# Exploring a minibinder's interface with MobC

The target is MobC, a plasmid mobilization relaxosome protein from Desulfovibrionaceae, or possibly one domain of it.

Target sequence: MKDKREIFRLDEELATCLKERANEKGQNKSALIRDLVKSGLYDLDEPAIEQLKLIFKTLLELKLGFSQIGGNLNQIAYHLNSEGKLVPAELQENHKELQELFAETVGSVDEAFREIRKLI

Starting minibinder, 85 residues: MQEQIEKRKRFKRRLGRALRKLADSPKVKKRLRKLKRLKRRIERAAKSSDSEIIESYKSLISMFESFIGLLKDAFSDDAIRALLR

Modelled complex:
């Protein structure tokens, strides 16, 4: 177990990423997050907690899958160049559009992560 | 009535809205249409391009379509309703 480094005073003042509560405990950001998660989980029944775990697991798997697809797209062009082949001009626009579509899709998953984390 | 009941109700409503936005928005339909259009354009390029390159792009697009399908299935209206019962 790592040593507890947390002193409550600074995290309380600067940890505004979590909304300031009327009854902030004066803990660091990690301790405050832990307390808020515990309070939220105890307010949720066990099926709701399992629902959240499944949702986050699914979102993470989707994010990893989409990110892997984007990486594979980049590798296609890279491997072609290493084999002395060129991406045909007629495929260059398709490649670019695929890159943009992957970035947009991953961004949507990231946004969902952030929105759901704010609920807890 | 306890505030816990209203807090859980609000939580479920906001959570359901976020998941539907991800899985069933006009953006998702647009992405699938773009992928189908890109697949057709890549198949047209097969006449003048190495078959290995064409198959690599087709395989990647199919994988992308499959992941979007998994996202839609995991967070379909029925799945969300069951999750947030």

The site runs along MobC's helices. Binder helix 1 lies against target I55, I116 and L119, helix 2 follows the target from E90 to S108, and helix 3 covers a greasy stretch that includes target F66, I69 and L98. Acidic target residues such as D45, E97 and E115 dot the site.

All structures and outcomes here are computed predictions, unverified by experiment. Each mutant is built from, and compared with, the best design so far: the parent. Swaps are always in the binder, and MobC residues are marked "target".

## 1. R14->Y and Y57->L

Q: Binder R14 touches target L119, while binder Y57 nestles among target I76, L91, H95 and L98 and hydrogen-bonds to that histidine. Do R14->Y and Y57->L strengthen binding?

A: No, predicted binding gets much weaker. Y14 still touches target L119, but L57 reaches only target I76 and H95, without the hydrogen bond. Leucine probably underfills the tyrosine's space, though helix 1 also loses hydrophobic contacts.

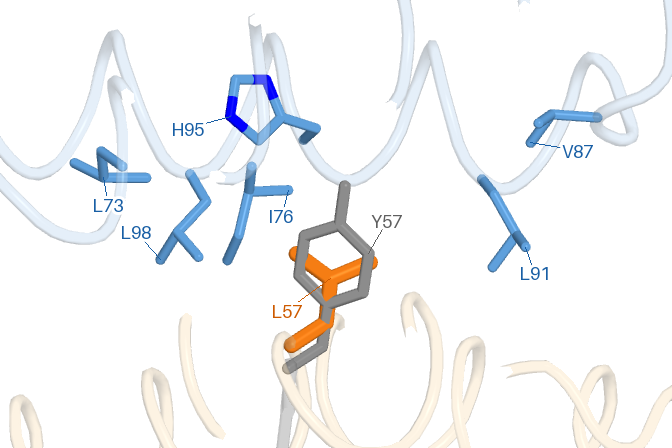
Y57->L near target I76, L91, H95 and L98, with the old side chain gray, the new one orange and target residues blue. Dashes in these pictures mark polar contacts in a single prediction; the discussion ignores those that don't recur across predictions.

## 2. L35->I and R41->D

Q: On helix 2, L35 rests against target L101, and R41 hydrogen-bonds to target N94 and salt-bridges target E97. Can the L35->I, R41->D mutant out-bind the parent?

A: No, it is predicted to fall short. I35 keeps its contact, while D41 loses arginine's bonds and sits near target E90. Repulsion between the acids may contribute, but neither swap is tested alone.

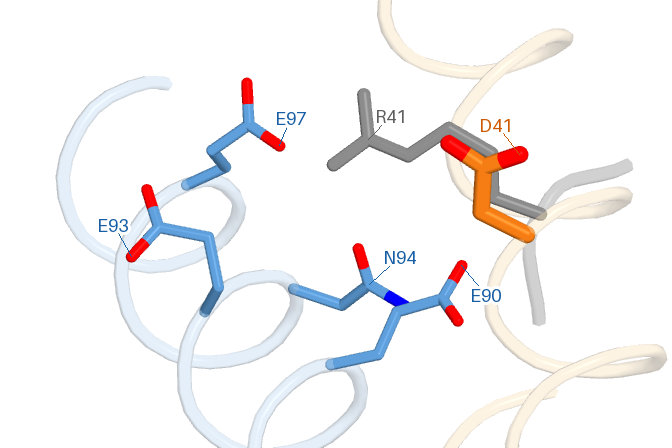
R41->D beside target E90, E93, N94 and E97.

## 3. R14->K, F75->L and R85->L

Q: R14 meets target L119, helix 3's F75 covers target T58 and L59, and the terminal R85 grazes target Q51. With R14->K, F75->L and R85->L, does binding match, exceed or fall short of the parent's?

A: It falls far short in the prediction. K14 and L85 find no lasting partner, and L75 touches target I55 instead. Losing the broad aromatic ring is one plausible cost.

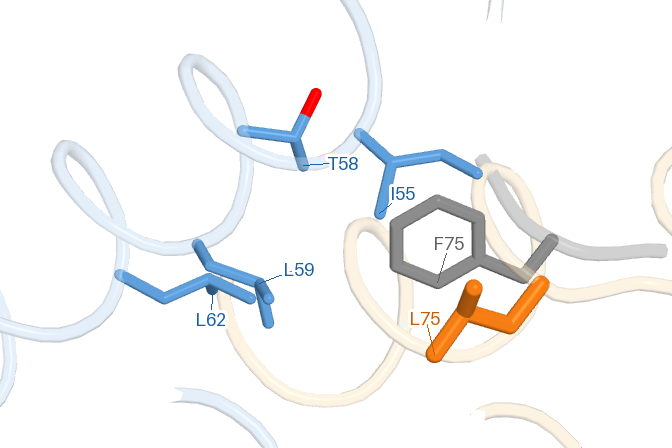
F75->L with target I55, T58, L59 and L62.

## 4. R41->A and F64->L

Q: R41 bonds with target N94 and E97. F64, midway along helix 3, sits among target F66, I69, L101, F102 and T105. Do R41->A and F64->L tighten binding?

A: No, modelled binding is far weaker. A41 only brushes target E90 and N94, and L64 hardly reaches target I69. Polar bonds and hydrophobic packing vanish together, so either loss could be responsible.

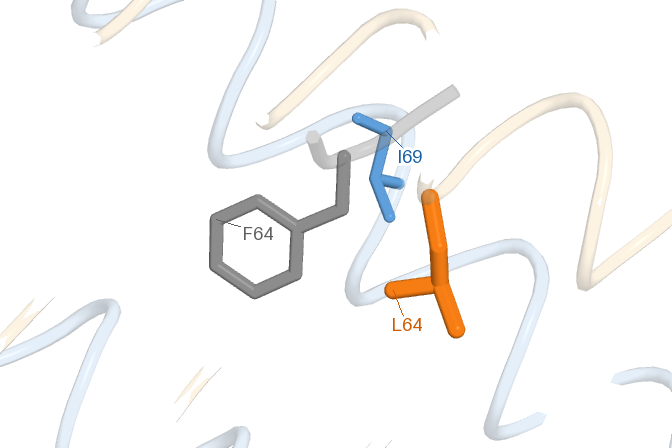
F64->L near target I69, with the old binder laid onto the new pose.

## 5. M63->Q and L70->K

Q: On helix 3, M63 leans on target I69 and L70 skims target L62. Can the M63->Q, L70->K mutant out-bind the parent?

A: Yes, it is predicted to, and both swaps carry forward. Q63 still touches target I69 and adds a hydrogen bond to target N72, while K70 remains peripheral. Glutamine's amide seems well suited to the neighboring asparagine, although the credit cannot be divided between the swaps.

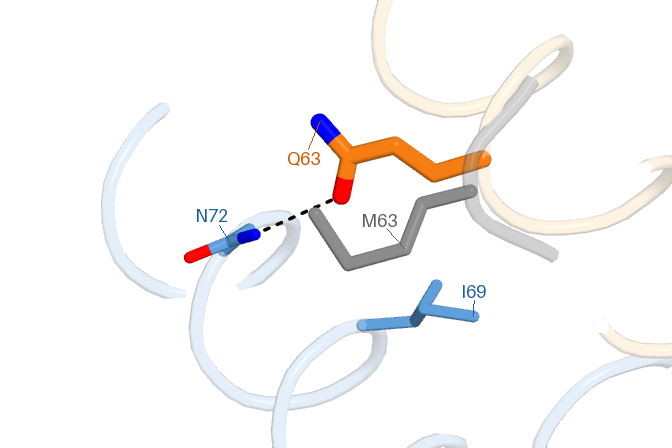
M63->Q beside target I69 and N72.

## 6. L15->R, R31->E and L71->I

Q: L15 contacts target I55, I116 and L119, and L71 contacts target L62. R31 lies along target L101 and T105, hydrogen-bonding to target S108 and the backbone of target E104. Do L15->R, R31->E and L71->I preserve, raise or lower binding?

A: They lower predicted binding sharply, and the pose shifts. R15 leaves the hydrophobic patch for target L44, E31 hydrogen-bonds to target T105 but sits near acidic target E104, and I71 keeps its contact. Both new charges look poorly matched to their surroundings.

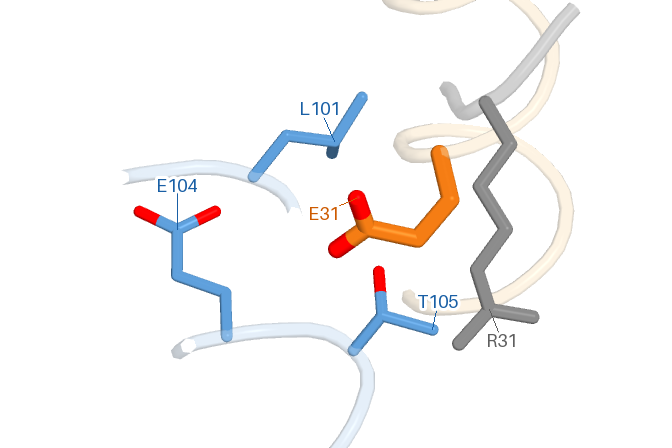
R31->E near target L101, E104 and T105, with the old binder overlaid on the new pose.

## 7. R8->K, R41->K and L60->A

Q: R8 pairs with target D45, R41 engages target E93, N94 and E97, and L60 presses against target I69, N72 and L73. Do R8->K, R41->K and L60->A strengthen binding?

A: No, computed binding gets much weaker. The lysines preserve the salt bridges, but the hydrogen bond to target N94 goes, and A60 scarcely reaches its neighbors. Alanine probably leaves a gap under helix 3.

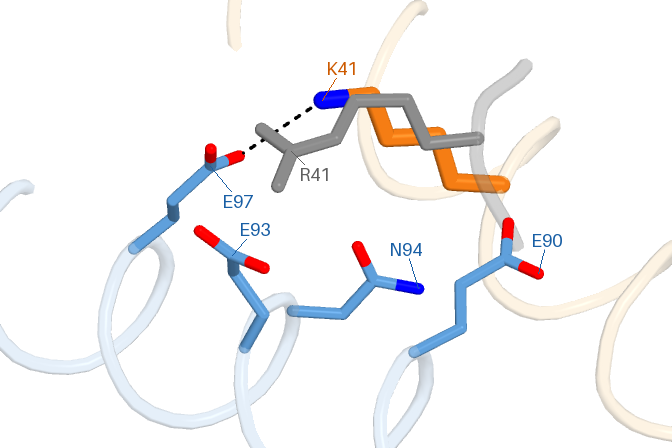
R41->K with target E90, E93, N94 and E97.

## 8. A18->I, K30->R and F67->S

Q: Helix 1's A18 grazes target E115 and I116, helix 2's K30 has no regular partner, and helix 3's F67 covers target G65, F66 and I69. Can A18->I, K30->R and F67->S beat the parent?

A: Yes, predicted binding improves, and this becomes the parent. I18 fits against target A112, E115, I116 and L119, while R30 salt-bridges target E104. S67 touches only target F66. The added packing and charge pairing may outweigh the lost ring, though no swap is isolated.

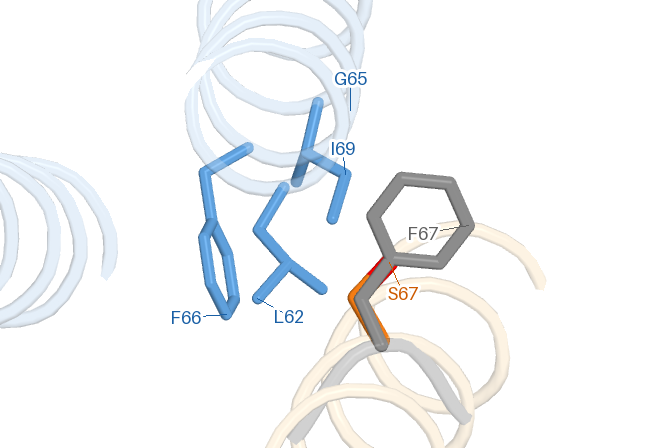
F67->S beside target L62, G65, F66 and I69.

## 9. R41->D, I61->V and S62->D

Q: R41 bonds with target N94 and E97, I61 touches target L98, and S62 makes no lasting contact. With R41->D, I61->V and S62->D, does binding hold, rise or fall?

A: It roughly holds in the prediction, and the parent stays. D41 hydrogen-bonds to target N94 despite the nearby negative charge of target E97. V61 still reaches target L98, and D62 remains unengaged. Arginine at position 41 is apparently dispensable here.

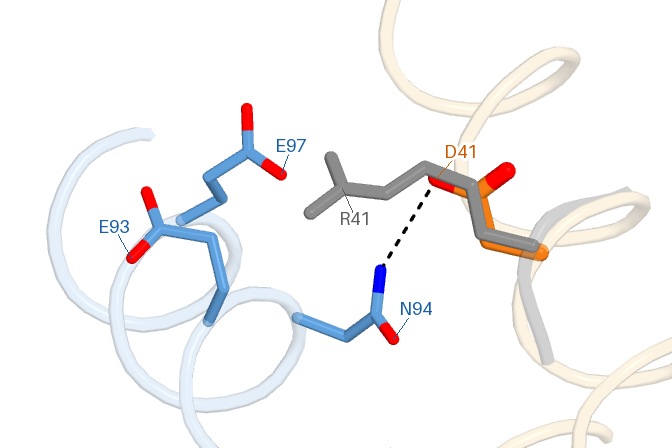
R41->D near target E93, N94 and E97.

## 10. Q63->D, F64->L and L83->N

Q: Q63 hydrogen-bonds to target N72, F64 fills the pocket around target F66 and F102, and helix 4's L83 touches target L54. Do Q63->D, F64->L and L83->N improve binding?

A: No, binding is expected to weaken. D63 touches target I69 but loses the hydrogen bond, L64 reaches only target F66 and I69, and N83 makes a backbone hydrogen bond with target Q51. A looser fit along helix 3 is a likely contributor.

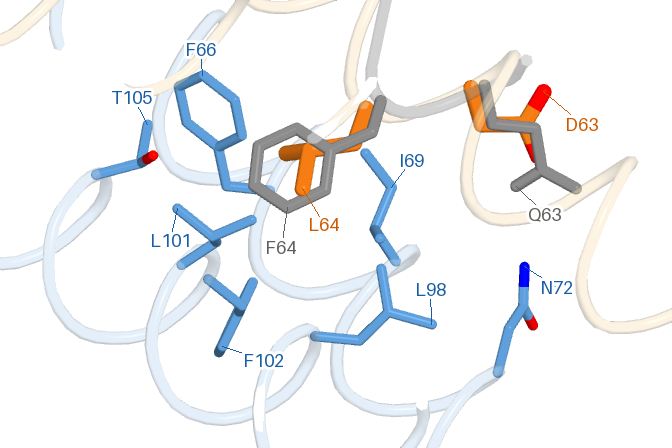
F64->L and Q63->D with target F66, I69, N72, L101, F102 and T105.

## 11. R14->V, L38->K and S49->W

Q: R14 touches target L119, L38 lies against target N94, E97 and L98, and loop residue S49 hydrogen-bonds to target E90. Does the R14->V, L38->K, S49->W mutant match, exceed or trail the parent?

A: Its modelled binding trails by a long way, and the binder repositions. V14 meets target E115 and I116, K38 keeps only target N94, and W49 lies on target V87, P88 and L91. Tryptophan's new contacts may come at the expense of the wider fit.

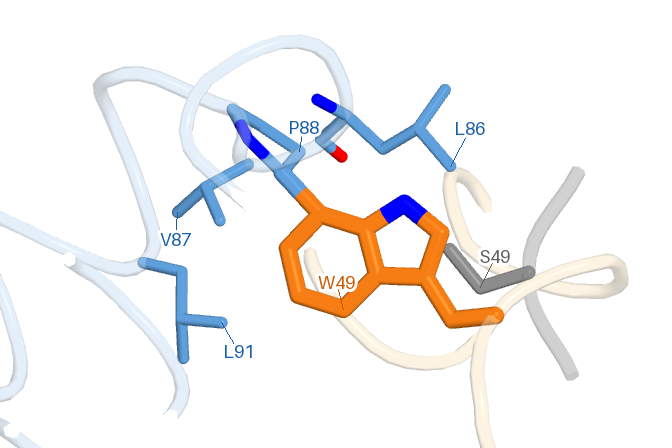
S49->W near target L86, V87, P88 and L91, with the old binder laid onto the new pose.

## 12. I18->Y and I42->Q

Q: I18 sits among target A112, E115, I116 and L119, and I42 rests on target N94. Do I18->Y and I42->Q strengthen binding?

A: No, predicted binding drops steeply. Y18 gains a hydrogen bond to target E115 but loses target A112 and I116, while Q42 only skims the surface. A flat tyrosine ring may fit this hollow less well than compact, branched isoleucine.

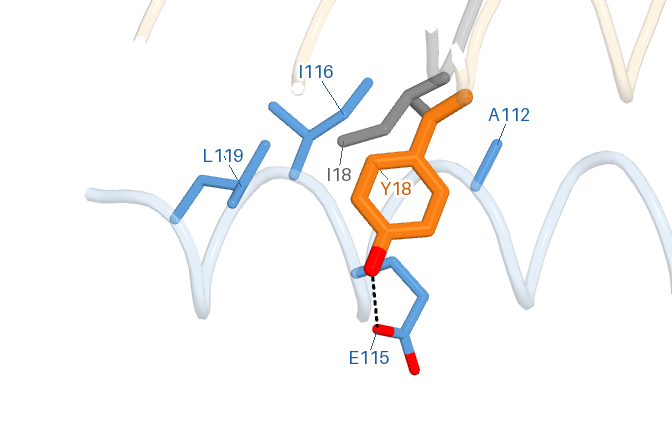
I18->Y among target A112, E115, I116 and L119.

## 13. R41->K, Q63->W and F64->L

Q: R41 bonds with target N94 and E97, Q63 bonds with target N72, and F64 bridges target F66 and F102. Can the R41->K, Q63->W, F64->L mutant out-bind the parent?

A: No, it is computed to fall far short. K41 keeps its salt bridge but loses its hydrogen bond. W63 trades its hydrogen bond for a spread over target G65, F66 and I69, and L64 touches only target F66. Bulk next door seems no substitute for filling the pocket.

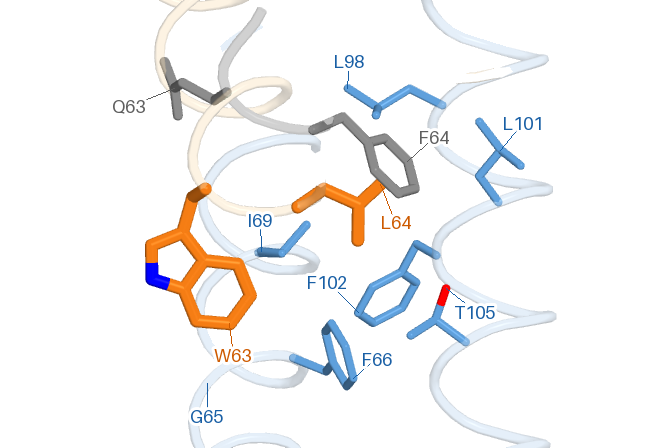
F64->L and Q63->W with target G65, F66, I69, L101 and F102.

## 14. R41->D and F64->L

Q: Again, R41 engages target N94 and E97, and F64 occupies its hydrophobic pocket. Do R41->D and F64->L alone preserve, raise or lower binding?

A: They lower predicted binding. D41 makes only glancing contact, and L64 reaches target F66, I69 and F102 but misses target L101 and T105. Since mutant 9 tolerates R41->D, albeit alongside other swaps, suspicion falls mainly on F64->L.

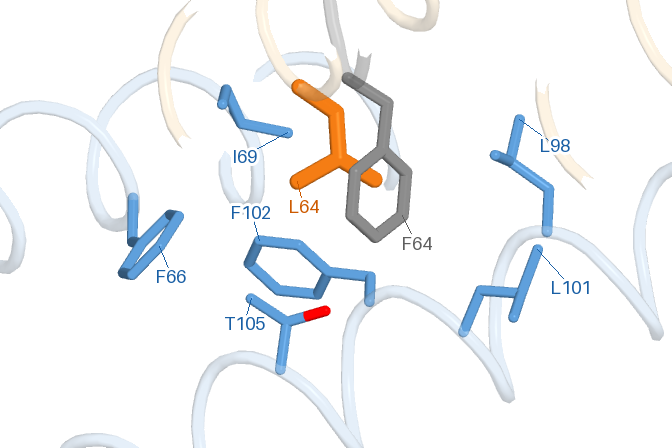
F64->L among target F66, I69, L98, L101, F102 and T105.

## 15. K7->E, L22->A and Y57->L

Q: K7 brushes target D43, L22 contacts target S108 and V109, and Y57 hydrogen-bonds to target H95 amid target I76, L91 and L98. Do K7->E, L22->A and Y57->L tighten binding?

A: No, modelled binding is much weaker. E7 disengages, A22 merely grazes target A112, and L57 keeps only target I76 and L91. The smaller side chains probably leave space unfilled, echoing mutant 1.

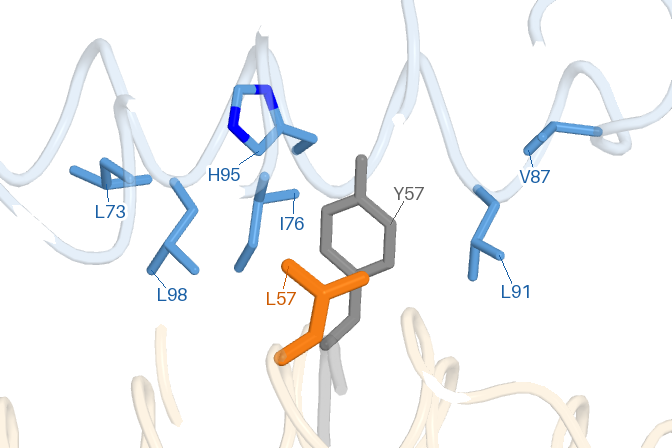
Y57->L beside target I76, L91, H95 and L98.

## 16. R14->I, I42->S and S48->H

Q: R14 touches target L119, I42 meets target N94, and S48 skims target E90. Can the R14->I, I42->S, S48->H mutant out-bind the parent?

A: No, the prediction is roughly a tie, so the parent stays. I14 and H48 behave much like their predecessors, and S42 hydrogen-bonds to target N94. That bond may offset the lost packing.

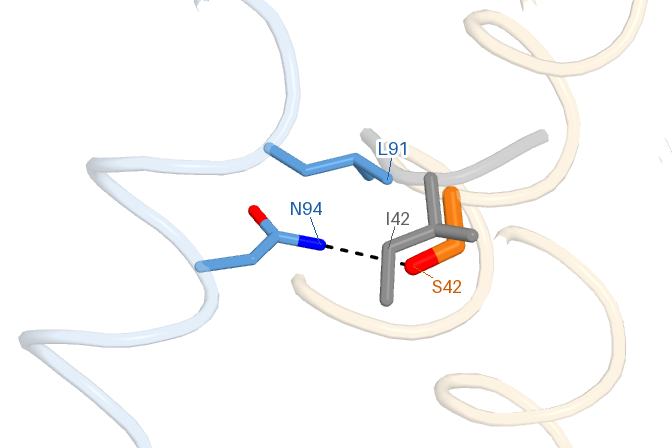
I42->S near target L91 and N94.

## What MobC wants from a binder

The best design is mutant 8, which carries A18->I, K30->R, M63->Q, F67->S and L70->K. It is predicted to bind far better than the starting design, with a confidently modelled interface.

Final sequence: MQEQIEKRKRFKRRLGRILRKLADSPKVKRRLRKLKRLKRRIERAAKSSDSEIIESYKSLISQFESSIGKLKDAFSDDAIRALLR

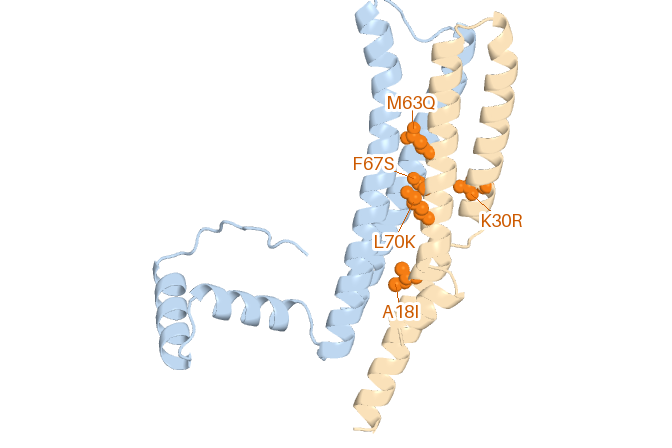
The final complex, with the target pale blue, the binder pale orange and side chains that differ from the start as orange spheres.

Because swaps always come in groups, lessons about single positions are inferences. The predictions favor a hydrophobic core on binder helix 3: aromatic F64 between target F66 and F102, Y57 combining a ring with a hydrogen bond to target H95, and substantial nonpolar side chains at 60 and 75. Aliphatic binder residues at 15, 18, 22 and 38 extend that surface, with isoleucine a good fit at 18.

Around the core, the predictions favor glutamine at binder position 63, facing target N72, and positive charges at 30 and 31, near target E104. Binder positions 14, 41 and 42 can vary in some combinations, and 67 need not be aromatic.

They argue against shrinking the core side chains, especially to leucine at 57 or 64, against putting charges at 15 or 38, and against an acid at 31. Extra bulk also seems to offer little when it comes with the loss of existing packing or hydrogen bonds.